The target is a bacterial cytoplasmic protein, or possibly one domain of it.

Target sequence: MKQQLTTTVRVEGKGENKAAAFSSALSQVQRTVLQSSANNVLLRIEPQDVKVIKAEESVKREKFLFFFLARERKSYYVALDITVNLTVINTEQVVFVTK

Starting minibinder: MNEREKLEAMIEKLEFKIRIAEILIEDLEEEEEEGGGGDDDEDIRRVLRELAEQYRFQVRILREILNN

In silico complex, binder last:
């Protein structure tokens, strides 16, 4: 029932600065792993490796009072592959009784 | 969950993100030593170091709350 597994998940993040984009991506790792492990109870997760798949900057000009001011607005996007070591309990063989 | 358990979970999530950032920083440093890397890699390392330091600061605050 207790098992150790290794898996890689892809997470994405966006933000108005580079740190926000990375922070957004990093905050999604544990949930993404849990969603991919629906038949297991997660006891421990340890990161093993991280790769940047994509890191992009997008610039959009917002016009404000066409006569006076235009603003540049930057948006950042990152995609990461994160390899994790998991310790799980497999629940597929556990029998639940109906009450 | 009680408030102590919520704070401990926040710390664990932050520490997990710190470890991810540290791993990526180490990988980028190894690429630089092998003659790879460019300005973009240095920028990524700097962003990750700043982010990890912000997470470490948040962990310190949360641990102070737990001890009071």
């Amino acid at each position: 029932m207790k098992q150790q597994l290794t898996t890689t998940v892809r997470v994405e993040g966006k933000g108005e600065n580079k740190a926000a984009a990375f922070s957004s991506a990093l905050s999604q790792v544990q949930r993404t792993v849990l969603q991919s492990s629906a038949n297991n109870v997660l006891l421990r997760i340890e990161p093993q490796d991280v790769k940047v798949i994509k890191a992009e900057e997008s610039v959009k000009r917002e016009k404000f009072l066409f006569f006076f001011l235009a603003r540049e607005r930057k948006s950042y996007y990152v995609a990461l592959d994160i390899t994790v070591n998991l310790t799980v309990i497999n629940t597929e063989q556990v029998v639940f009784v109906t009450k | 969950m009680n408030e102590r358990e919520k704070l401990e979970a926040m710390i664990e999530k932050l520490e997990f993100k710190i470890r991810i950032a540290e791993i990526l920083i180490e990988d980028l440093e190894e690429e630089e030593e092998e003659g790879g890397g460019g300005d973009d890699d240095e920028d990524i390392r700097r962003v990750l170091r700043e982010l990890a330091e912000q997470y470490r600061f948040q962990v310190r605050i949360l641990r102070e709350i737990l001890n009071n």

Every structure and effect on binding described here is a computed estimate, and none has been measured.

## What does K13P + L24M do?

Predicted binding is reduced. In the starting binder, K13 grazes the target's Q30 and L24 rests against its V50 and V52. The variant cannot be placed reliably, so its contacts are unknown. Proline may disturb the first helix, but its effect cannot be separated from the methionine's.

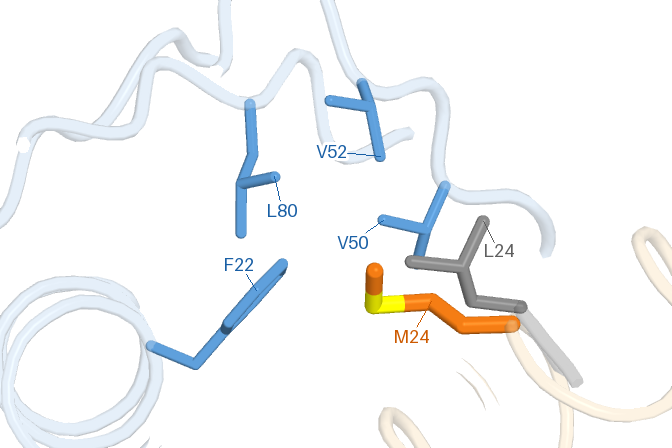
L24M near target F22, V50 and V52, with the old side chain gray, the new one orange and target residues blue. Throughout, dashed lines are the polar contacts of just the one model drawn; the text counts only contacts that most of the models share.

## How does F16Y + K17Y + R19K fare?

This variant reduces predicted binding and has no dependable pose. All three positions lie in the first helix: F16 covers target V29, Q30 and I45 through P47, K17 touches L26, and R19 forms a salt bridge with E46. Two tyrosines add bulk that may be hard to accommodate.

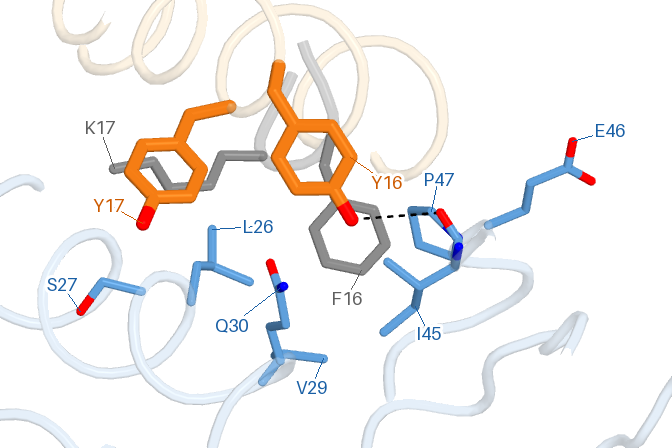
F16Y + K17Y beside target L26, V29, Q30 and P47.

## What happens with L51G?

Predicted binding drops. The binder's L51, in the second helix, lies against target F22 and S23. The new pose is uncertain, but glycine removes that hydrophobic side chain and tends to loosen helices, either of which could explain the loss.

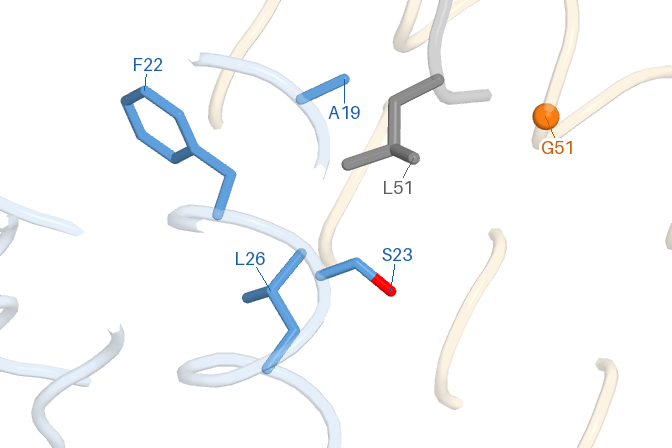
L51G near target A19, F22 and S23.

## What comes of L24F + D43I?

The pair reduces predicted binding, leaving the pose unresolved. Isoleucine cannot keep the salt bridge from binder D43 to target K18, and phenylalanine may crowd the spot where L24 meets target V50 and V52. Either could be responsible.

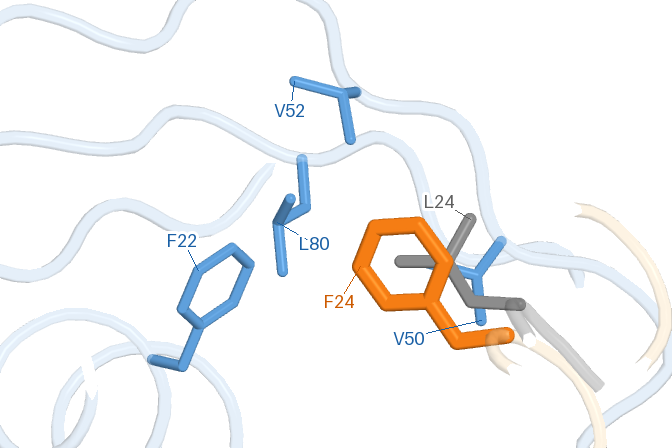
L24F near target F22, V50 and V52.

## What is the effect of F16D + Y55W?

Predicted binding is reduced, and no trustworthy arrangement emerges. Aspartate would bring a negative charge to a largely nonpolar target patch beside the acidic E46. Tryptophan lacks the hydroxyl with which binder Y55 presumably makes its hydrogen bond to target S23.

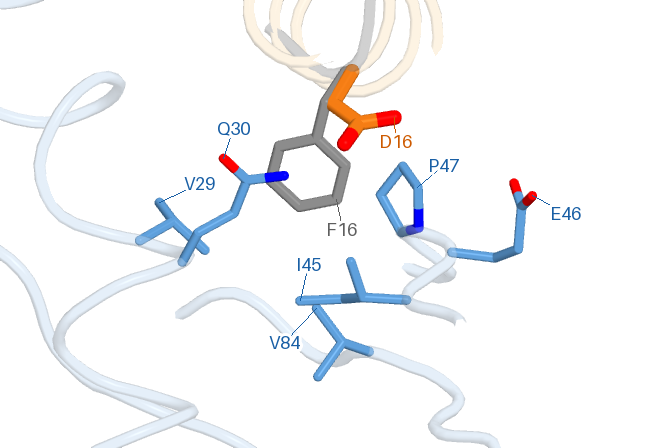
F16D, laid onto the earlier design's pose, near target V29, I45, E46 and P47.

## How does R19K do alone?

Predicted binding is essentially unchanged, so the starting design remains the current lead. Lysine keeps the positive charge that binder R19 offers target E46, though the pose is too uncertain to show whether the salt bridge survives. The result suggests that the tyrosines drove the earlier triple variant's loss.

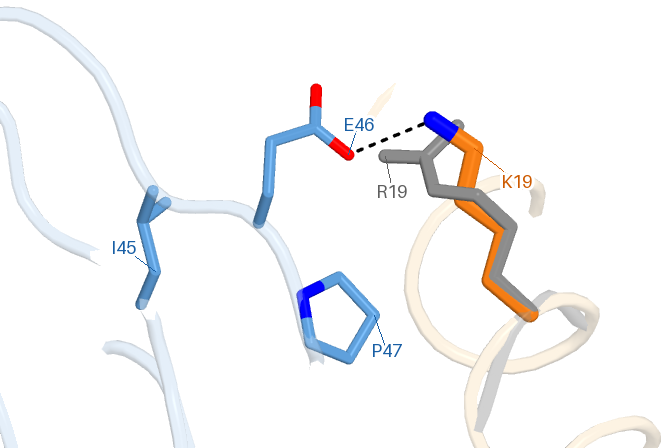
R19K beside target I45, E46 and P47.

## What about F16Q + D43P + L51I?

Together they lower predicted binding, with no reliable pose to inspect. Glutamine makes binder position 16 polar, proline removes the charge paired with target K18, and isoleucine changes the shape facing target F22. Their individual costs are unknown.

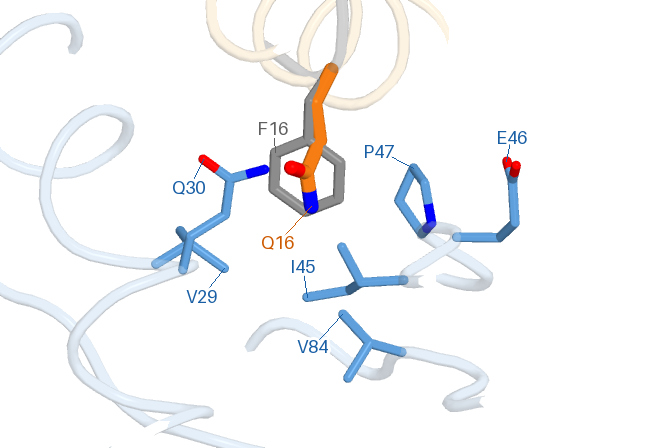
F16Q, laid onto the earlier design's pose, near target V29, Q30, I45 and P47.

## What does F16L do?

Predicted binding improves greatly, and this variant becomes the current lead. Leucine touches only target I45 and P47, giving up the ring's contacts with V29, Q30 and E46. Meanwhile, binder K13 settles against target Q30 and binder L51 leaves S23. A smaller side chain that is still hydrophobic may let the helix sit more comfortably, although the contacts alone do not explain so large a gain.

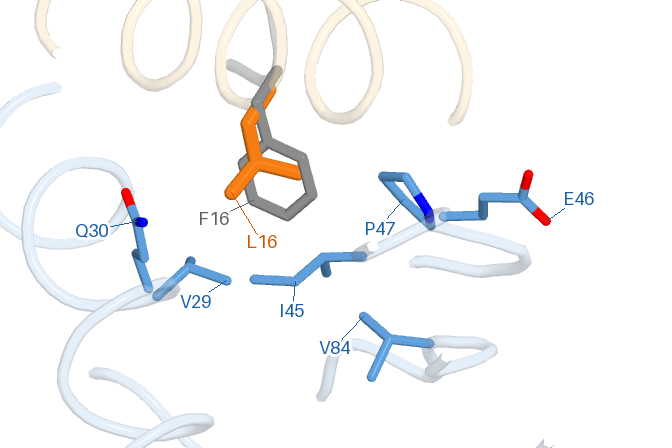
F16L among target V29, Q30, I45 and P47.

## How does I20L + I44Q + L48V compare?

Predicted binding falls below the current lead's. Binder L20 meets the same target residues as I20 (L26, V29, P47, V50 and I82), while Q44 and V48 both stay against target F22. New contacts even appear, including a hydrogen bond from binder K17 to target S27, so the contacts give no clear reason for the decline.

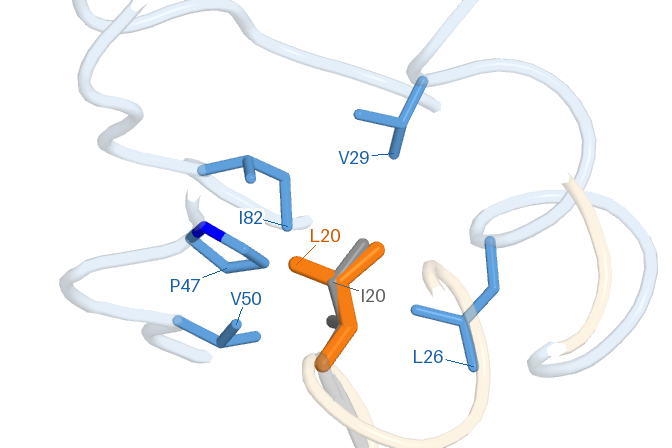
I20L among target L26, V29, P47, V50 and I82.

## Where does L16T + I23F + V47F lead?

Predicted binding is sharply reduced, and the binder can no longer be positioned with confidence. Threonine offers target I45 and P47 less nonpolar surface than leucine. The rings may be too large where binder I23 lay along target P47 through V50 and binder V47 met K18 and A19. No one substitution can be singled out.

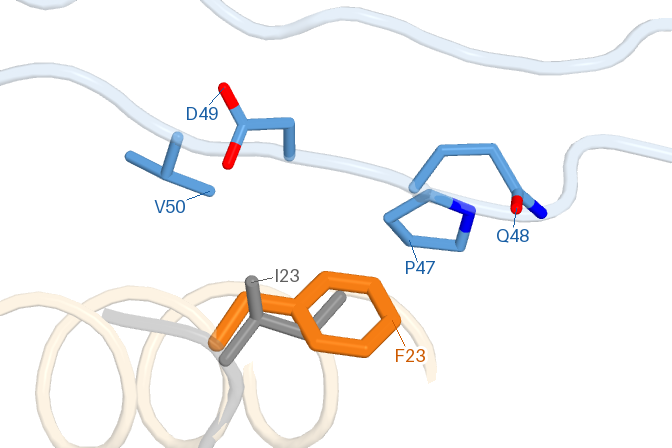
I23F, laid onto the earlier design's pose, beside target P47, Q48, D49 and V50.

## What does I44Q do by itself?

It reduces predicted binding. The binder's I44 leans on target F22, whereas glutamine finds no lasting contact in this variant. Losing that hydrophobic contact without a replacement probably accounts for the cost in this setting.

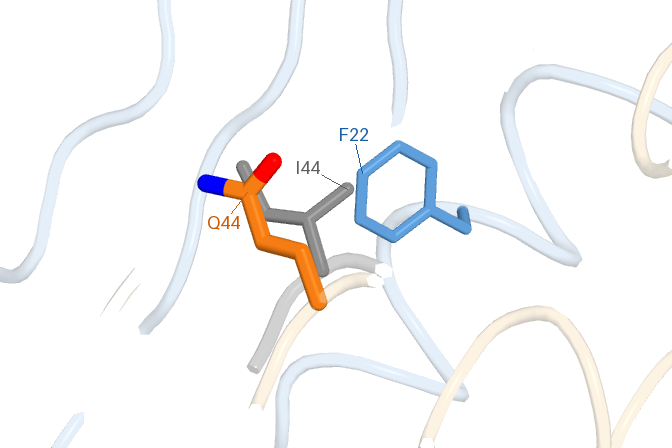
I44Q near target F22.

## What follows from L16F + L48N?

Predicted binding goes down. The restored phenylalanine reaches target V29 and Q30 again, and binder K13 loses its contact with Q30. Asparagine only brushes target F22 and L26, where L48 sat against F22. The decline agrees with the earlier preference for leucine at 16, but the polar residue at 48 may contribute.

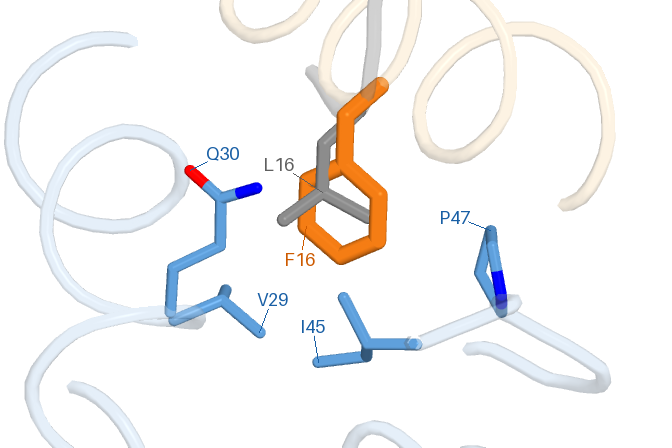
L16F beside target V29, Q30, I45 and P47.

## What is the effect of K13E?

Predicted binding stays about the same, and the current lead is kept. Glutamate touches target Q30 as lysine did, and binder K17 gains a hydrogen bond to target S27. Because Q30 is neutral, it plausibly accepts a neighbor of either charge.

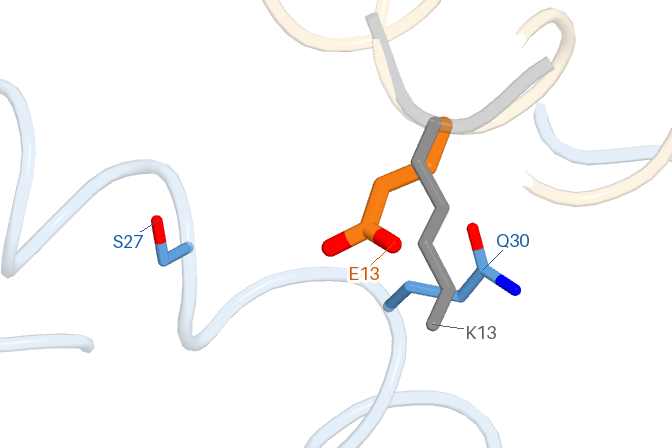
K13E near target S27 and Q30.

## How does I20L fare alone?

Predicted binding is reduced. Leucine again contacts target L26, V29, P47, V50 and I82, and binder K17 again bonds to S27. With the same neighbors for both side chains, shape is the likely difference: isoleucine, which branches closer to the backbone, may fit this hydrophobic patch better. This could also explain part of the loss with I20L + I44Q + L48V.

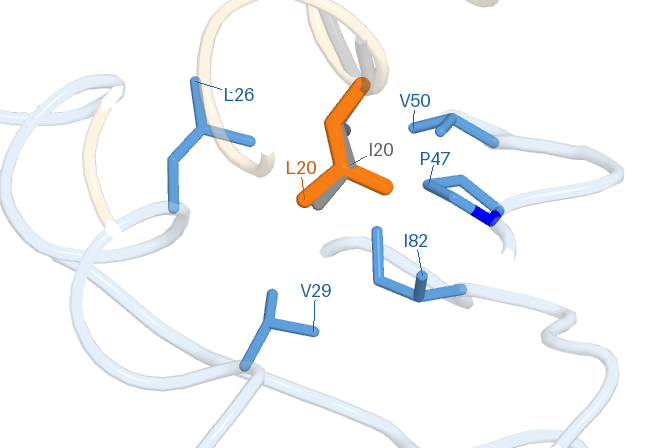
I20L surrounded by target L26, V29, P47, V50 and I82.

## What happens with I23V + D27R?

Predicted binding improves, making this the current lead. Binder D27 sat close to the like-charged target D49, whereas arginine forms a salt bridge with it and a hydrogen bond to the backbone of Q48. Valine at 23 gives up Q48 but keeps P47, D49 and V50. Turning repulsion into attraction is an appealing explanation, though neither substitution is tried alone.

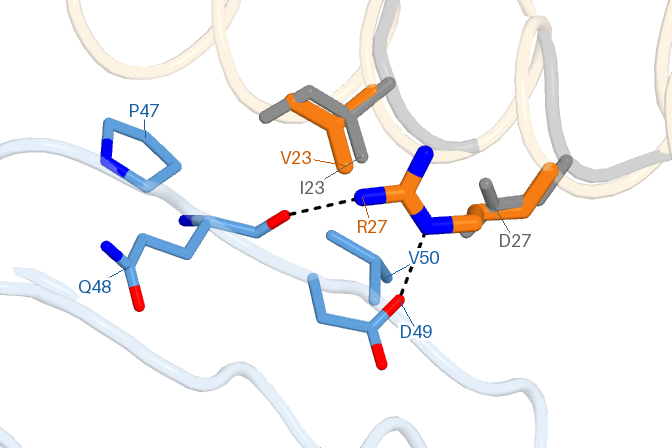
I23V + D27R along target P47, Q48, D49 and V50.

## How does E32I + I44Q + L48V turn out?

The trio improves predicted binding and is carried forward. Binder position 32 has no stable target contact before or after. Q44 now reaches target V52 as well as F22, and V48 stays against F22. Binder L24 shifts from V52 to F22, L51 leaves target A19, and R27 comes near the like-charged target K51.

Both earlier variants containing I44Q reduced predicted binding, and one also contained L48V. Here they accompany I20, V23, R27 and I32, so their value may depend on the rest of the binder, and no single substitution can take the credit.

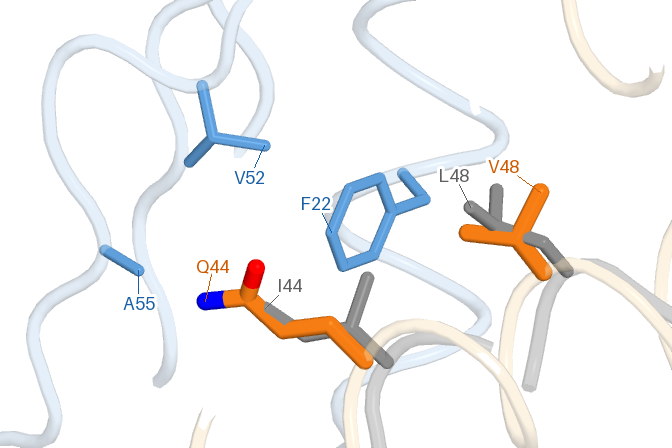
I44Q + L48V near target F22, V52 and A55.

## Which design ranks highest, and what does the target want?

The best design carries F16L + I23V + D27R + E32I + I44Q + L48V. Its predicted binding is greatly improved over the start, and its interface is modelled with confidence.

Final sequence: MNEREKLEAMIEKLELKIRIAEVLIERLEEEIEEGGGGDDDEDQRRVVRELAEQYRFQVRILREILNN

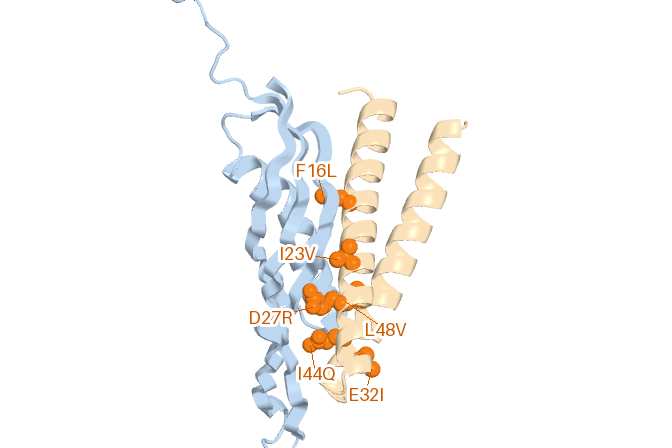
The final complex, with the target pale blue, the binder pale orange and side chains that differ from the start as orange spheres.

On the binder's first helix, the predictions favor moderately sized hydrophobic side chains: leucine at 16 against target I45 and P47, isoleucine at 20 against L26, V29 and P47, and V23 and L24 beside V50. The preferences at 16 and 20 are the best supported, since single substitutions isolate them. On the second helix, binder L51, V48 and Q44 gather around target F22, and V47 meets A19. Glutamine at 44 is favored only in the final combination.

Around this core, the favored design pairs binder R27 with target D49 and D43 with K18, while Y55 hydrogen-bonds to S23 and R19 to the backbone of I45. Position 13 tolerates either charge, and lysine at 19 makes little difference in the starting design.

The predictions argue against phenylalanine at 16, leucine at 20 and glycine at 51. With less certainty, because they appear only in combinations, they also discourage helix prolines, polar residues at 16 or 48, and added aromatic bulk at the interface.